Researcher: A lone loop arginine sits among the helices and strands of this site on the DnaD domain protein from Erysipelothrix sp.

The target sequence is: MTDLINKIYFDKIRWILAHLKELDVSSDEIVVILAIVVLNEEKLEVNIESIANLTPLTSKQVDDAITLLAAKRYLEIKVCAGEVSFSIDQIFELKKQVNNDVVDLFKIFEEEFSRLLTQNELVRLNEWISEYDRDVIIESLRNASIMQKLNFNYINRILENSKNE

The starting minibinder, of 86 residues, is: GDTEAERLLVEIREGGEEASDEERELIIAYIGLIEYFKARGLSNEEILRRIRRVEREVPAELRPSLALFEYLFRDAVRNLDEERRQ

Here is the predicted structure of the unmutated complex.
Amino acid sequence: MTDLINKIYFDKIRWILAHLKELDVSSDEIVVILAIVVLNEEKLEVNIESIANLTPLTSKQVDDAITLLAAKRYLEIKVCAGEVSFSIDQIFELKKQVNNDVVDLFKIFEEEFSRLLTQNELVRLNEWISEYDRDVIIESLRNASIMQKLNFNYINRILENSKNE
Amino acid sequence: GDTEAERLLVEIREGGEEASDEERELIIAYIGLIEYFKARGLSNEEILRRIRRVEREVPAELRPSLALFEYLFRDAVRNLDEERRQ
């Protein structure tokens, strides 16, 4: 009963416009989202050309918007047998990611270690980013490098000690 | 459909196998973006430039995930280039 009522009365365009602040998207991205909704409802082909033809945007602006919408996980891109399709159904789940205020820490670690990080190391660094300030992580990395104990277990111990202070 | 493109995507997936479930979902979503760029005919170098640009333009909370994805992409490309030389 509840699912049927929601489907019958669900207005995708009104929902999108009511949640613009939460979506945190640009004007170009909003235009592209709305165009995709309309094209899908009209059972028309959804691609860069059809979106650009429906909107005041150039093909480049549409492409840039699609790229950012996909990166934000509001738009799903599927490629099947060479055919590209777009879905914005995910937008109605309004997902939020845990935020770290991080710039290029992965590259700093890669340079200091003089190698690519392992998958486990990438996961651990991502966890530290959520827990410690950037400056503390960098200081701990440099301390470990100076002490010639450049490994994640040693860096973690430095980080844990800094948390107590 | 390009065999080289398909091998690249497999390498990226394998590089992400040890990630958390949340990180794996992001990696899968970003693989779709790579498929899109490949379907448009972009080279690996052009794709890398697009990923780096996206990192600067997304909300801050997504930057670590995109940085991880960029790392996996570069590693996958490097691995395939090394295989070709051998």

How do they meet?

Modeller: All structures and outcomes here are computed rather than measured, and real binding may differ. On binder helix 2, Leu26 and Ala29 rest against that arginine, target Arg73, while Tyr36 lies among the target's Ile66, Ile77, Val84 and Phe86. Binder Arg40 and Arg50 form salt bridges with target Asp63, and binder Arg53 with target Asp64.

Researcher: Summarise the binding consequence of the binder mutations Arg52Met and Arg78Lys.

Modeller: Reduced binding is predicted. Neither position, on helices 3 and 4 respectively, holds a steady target contact before or after. Yet the pose shifts: binder Val58 reaches target Lys72, while Leu26 leaves target Arg73 and Tyr30 loses its packing and backbone hydrogen bond with target Ala71. Neither mutation can be blamed alone.

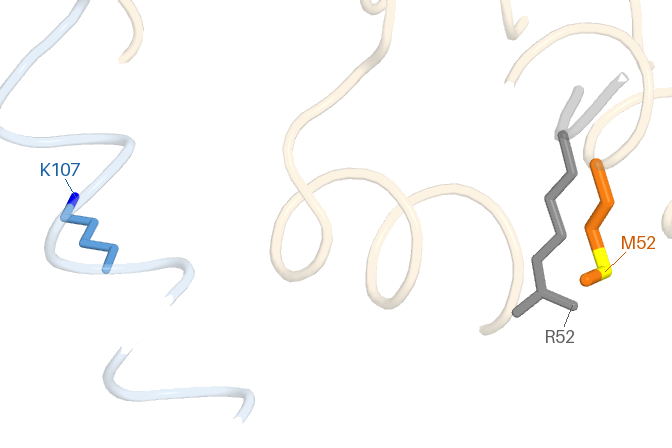
Binder Arg52Met is shown with target Lys107, the old side chain gray, the new one orange and the target blue. The close-ups each come from a single predicted structure, whose polar contacts are dashed; the text goes by what most predictions agree on, which may be fewer bonds.

Researcher: Rate Arg63Trp as positive, negative or null for affinity.

Modeller: Strongly negative, the predictions say. Binder Arg63, on helix 4, has no lasting target contact, and the variant cannot be placed with confidence. A bulky aromatic replaces a charge, but the contacts don't explain the damage.

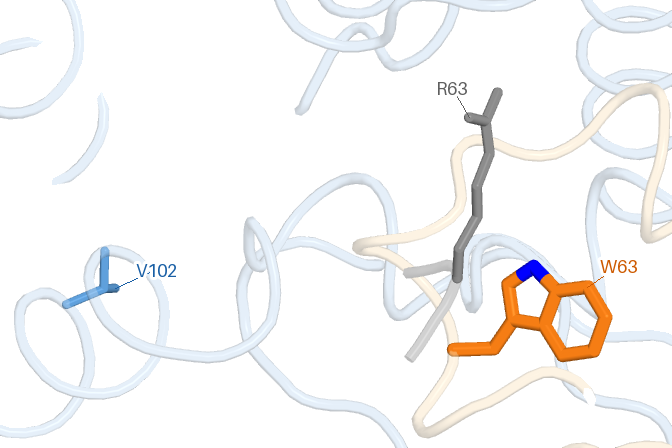
Binder Arg63Trp is shown with target Val102.

Researcher: After Glu35Asp, how well does this binder bind?

Modeller: Much less well than before, as modelled. Both side chains touch target Val79 from helix 2, but the binder moves, losing Leu26's contact with target Arg73 and Tyr30's hydrogen bond to target Ala71. Aspartate keeps the charge but suits helices poorly, which may unsettle this one.

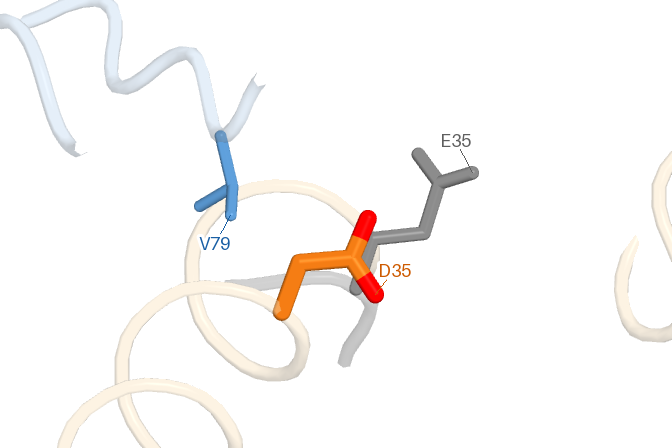
Binder Glu35Asp is shown with target Val79, the old binder overlaid on the new pose.

Researcher: What is the expected affinity change for Glu61Gln?

Modeller: A predicted decrease. Glu61, on helix 4, only grazes target Val98, and neutral glutamine finds no steady partner. The pose changes, taking binder Leu26 and Ala29 off target Arg73 and breaking Tyr30's bond to the target backbone. Those indirect losses may be the real cost.

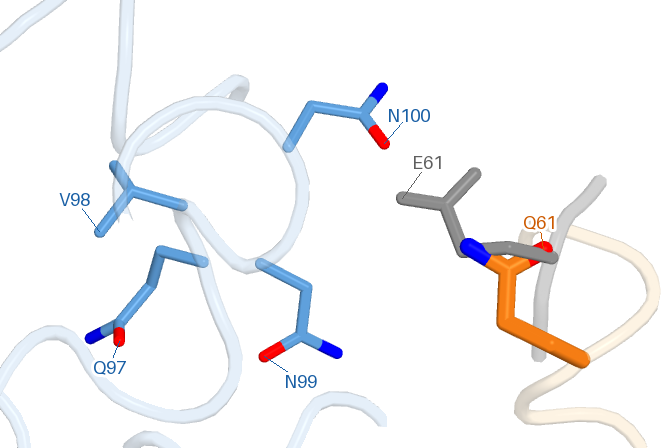
Binder Glu61Gln is shown with target Gln97, Val98, Asn99 and Asn100.

Researcher: Do Glu18Val and Glu70Met make it bind better?

Modeller: No, predicted binding is far worse. Neither Glu18, in a loop, nor Glu70, on helix 4, steadily touches the target, so contacts don't explain why making both hydrophobic leaves no reliable pose. The starting design remains the incumbent.

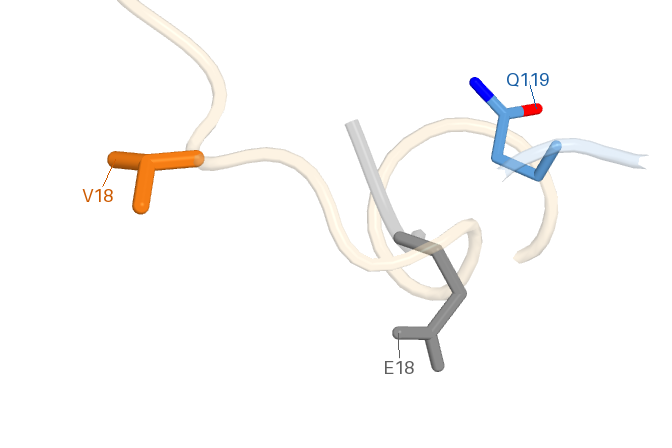
Binder Glu18Val is shown with target Gln119, the variant overlaid on the earlier pose.

Researcher: Is Tyr36Trp predicted to strengthen or weaken binding?

Modeller: It is predicted to strengthen it greatly, and becomes the incumbent. Tryptophan gives up tyrosine's hydrogen bond to target Asp63, keeps the packing against target Ile66, Ile77, Val84 and Phe86, and adds target Ile48. Binder Leu33 also gains target Ala70. The larger ring probably fills this hydrophobic pocket well enough to outweigh the lost bond.

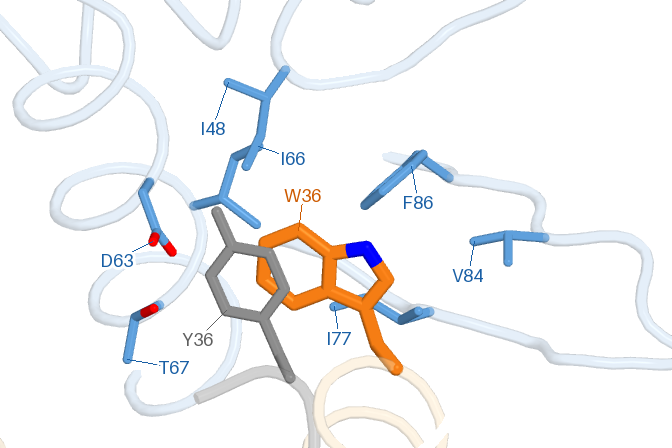
Binder Tyr36Trp is shown with target Ile48, Asp63, Ile66, Thr67, Ile77, Val84 and Phe86.

Researcher: Summarise what Leu62Tyr with Pro64Ile does to binding.

Modeller: Reduced binding is expected. On helix 4, tyrosine keeps leucine's contact with target Lys72, but isoleucine loses proline's with target Phe106. In the shifted pose, binder Glu25 meets target Arg73 and Leu33 meets target Ala71, but Tyr30 lets go of that alanine and Phe37 leaves target Thr67. This round cannot separate the two mutations.

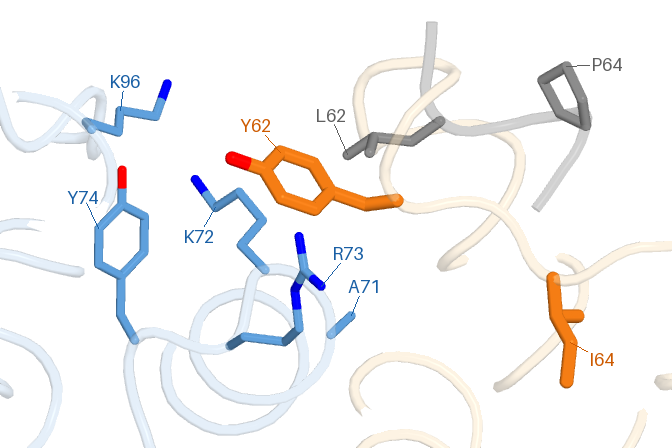
Binder Leu62Tyr and Pro64Ile are shown with target Ala71, Lys72, Arg73, Tyr74 and Lys96.

Researcher: How would you rate Ala67Arg with Tyr71Ala for affinity?

Modeller: Positive, by prediction, and both join Trp36 in the incumbent. On helix 4, Ala67 rests on target Leu122 and Tyr71 brushes target Gln119, whereas neither replacement has a steady contact. Binder Tyr30 gains packing against target Arg73, while Leu33 leaves target Thr67. Shedding peripheral contacts may let the main interface settle, though neither mutation earns the credit alone.

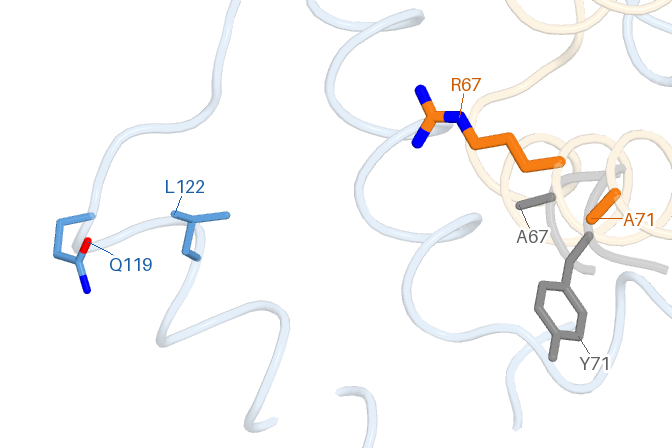
Binder Ala67Arg and Tyr71Ala are shown with target Gln119 and Leu122.

Researcher: After Pro64Ile alone, how well does it bind?

Modeller: Far less well, as computed. Pro64 has no steady contact in this incumbent, and isoleucine reaches target Phe106. But the binder shifts: despite gains including a salt bridge from Glu25 to target Arg73, Ala29 and Tyr30 lose their packing on that arginine, and Val54 leaves target Ala71. Proline's rigidity may help maintain the binder's local shape.

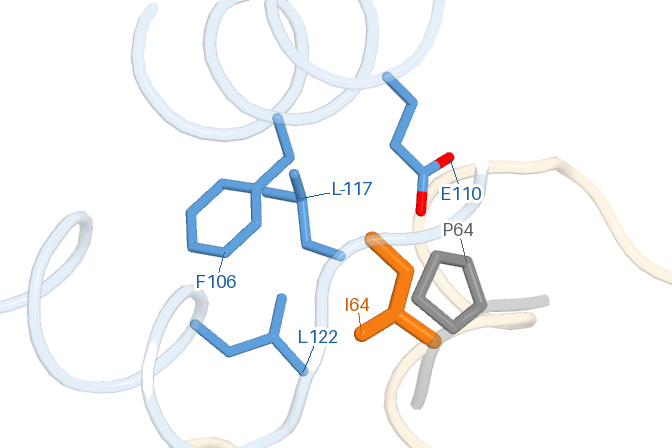
Binder Pro64Ile is shown with target Phe106, Glu110, Leu117 and Leu122.

Researcher: What affinity change is expected for Leu33Lys?

Modeller: A large predicted decrease. Leu33 sits against target Ala70 from helix 2, and the lysine variant has no dependable pose. This nonpolar spot probably offers nothing to compensate for burying a charge.

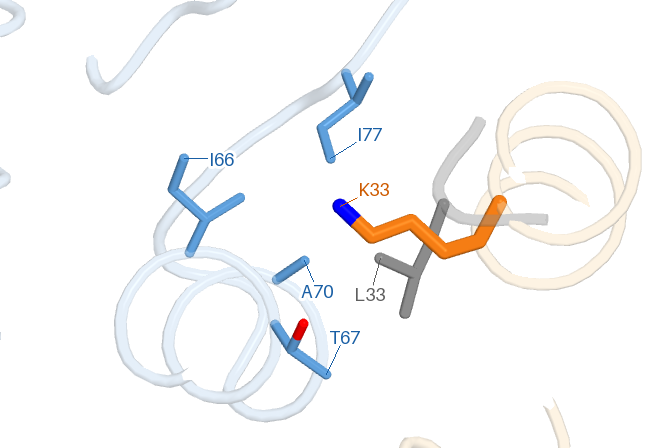
Binder Leu33Lys is shown with target Ile66, Thr67, Ala70 and Ile77.

Researcher: Does Gly16Gln with Pro64Ile improve binding?

Modeller: No, modelled binding is much worse. Neither loop position 16 nor position 64 steadily contacts the target, before or after. The pose shifts, with the same losses at target Arg73 and Ala71 as for Pro64Ile alone, suggesting that mutation is enough to explain it.

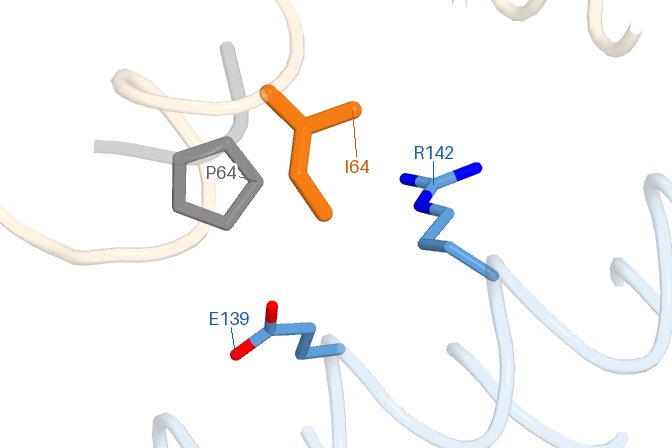
Binder Pro64Ile is shown with target Glu139 and Arg142.

Researcher: Should Gly16Gln with Leu62Tyr strengthen or weaken binding?

Modeller: The pair is predicted to weaken it. Position 16 still has no partner, while Tyr62 keeps target Lys72 and adds a hydrogen bond to target Tyr74. The binder moves, bringing Pro64 onto target Phe106 but pulling Val54, Glu57 and Pro59 off target Ala71, Leu68 and Lys72 respectively. The new bond apparently fails to repay the lost packing.

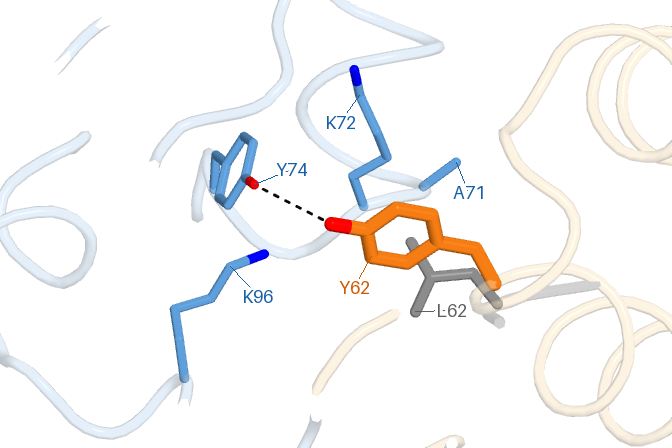
Binder Leu62Tyr is shown with target Ala71, Lys72, Tyr74 and Lys96.

Researcher: Summarise the consequence of Val58Leu with Leu62Tyr.

Modeller: Reduced binding, in the prediction. Loop residue 58 trades target Ala71 for Leu68 and Lys72, and Tyr62 stays on that lysine while hydrogen bonding to target Asp24. As the pose changes, binder Leu33 replaces Phe37 against target Thr67, Tyr30 loses packing on target Arg73, and Val54 leaves target Ala71. The larger side chains may crowd this edge.

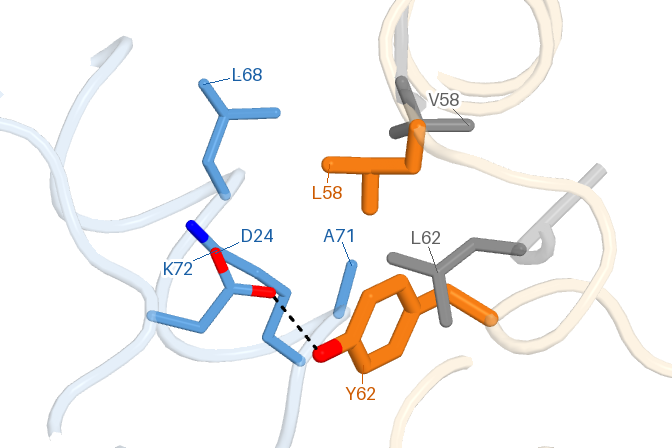
Binder Val58Leu and Leu62Tyr are shown with target Asp24, Leu68, Ala71 and Lys72.

Researcher: Is Glu35Ala positive, negative or null for affinity?

Modeller: Most likely null, as modelled, so the incumbent stays. Alanine still touches target Val79. Binder Leu33 gains target Thr67, Tyr30 loses packing on target Arg73, and Arg53 escapes the like charge of target Lys60. Glutamate's length and charge seem dispensable, which fits a helix penalty for aspartate, although that round uses an earlier incumbent.

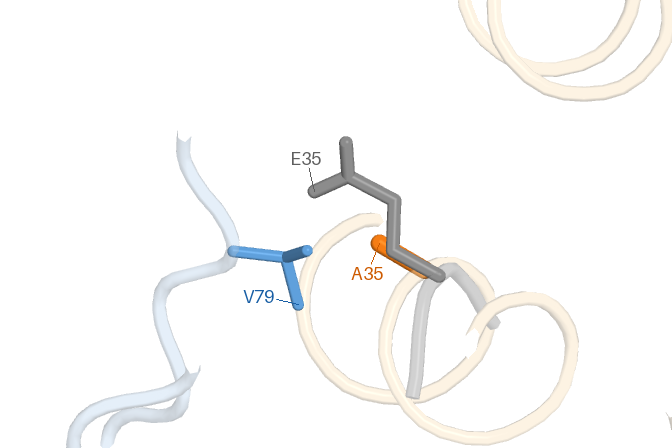
Binder Glu35Ala is shown with target Val79.

Researcher: After Tyr30Glu, how well does it bind?

Modeller: Far less well, the predictions suggest. Tyr30, on helix 2, packs against target Ala71 and Arg73, hydrogen bonding to the arginine and to the alanine's backbone. With glutamate, no trustworthy pose emerges. An opposite charge near the arginine seems a poor substitute for the ring and hydroxyl.

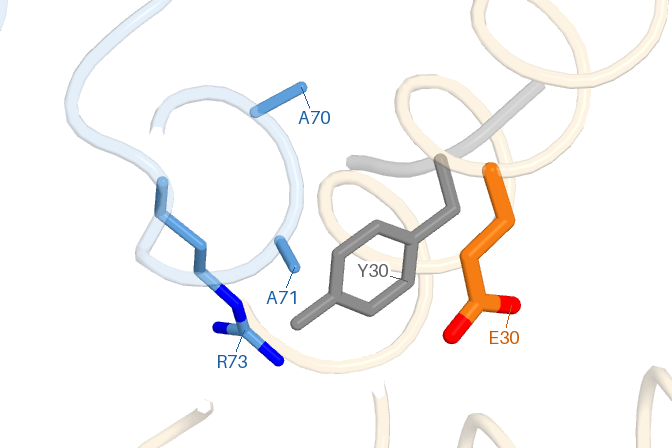
Binder Tyr30Glu is shown with target Ala70, Ala71 and Arg73.

Researcher: Which design is best overall?

Modeller: The one carrying Tyr36Trp, Ala67Arg and Tyr71Ala. It has a confidently modelled interface and is predicted to bind far better than the start.

Its sequence is: GDTEAERLLVEIREGGEEASDEERELIIAYIGLIEWFKARGLSNEEILRRIRRVEREVPAELRPSLRLFEALFRDAVRNLDEERRQ

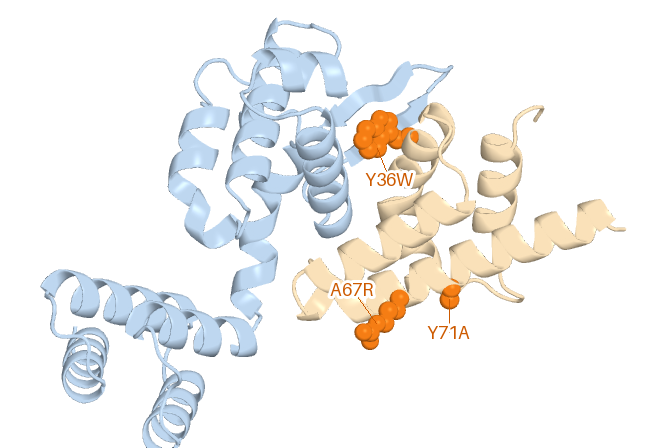
The final complex shows the target pale blue, the binder pale orange and the changed side chains as orange spheres.

Researcher: What does this target want from a binder?

Modeller: The predictions favor a helix 2 with tryptophan at 36 for the hydrophobic pocket, nonpolar leucine at 33 against target Ala70, and tyrosine at 30 for target Ala71 and Arg73. Position 35 accepts glutamate or alanine. Binder arginines 40, 50 and 53 pair with target Asp63 and Asp64, though no round tests them. Further along the binder, the predictions favor aliphatic Val58 and Leu62, proline at 64, and Arg67 together with Ala71.

They disfavor glutamate at 30, lysine at 33, aspartate at 35, glutamine at 61, tryptophan at 63 and isoleucine at 64, as well as every pairing tried with tyrosine at 62. They also argue against gaining an outlying contact at the price of shifting the binder off target Ala71 and Arg73.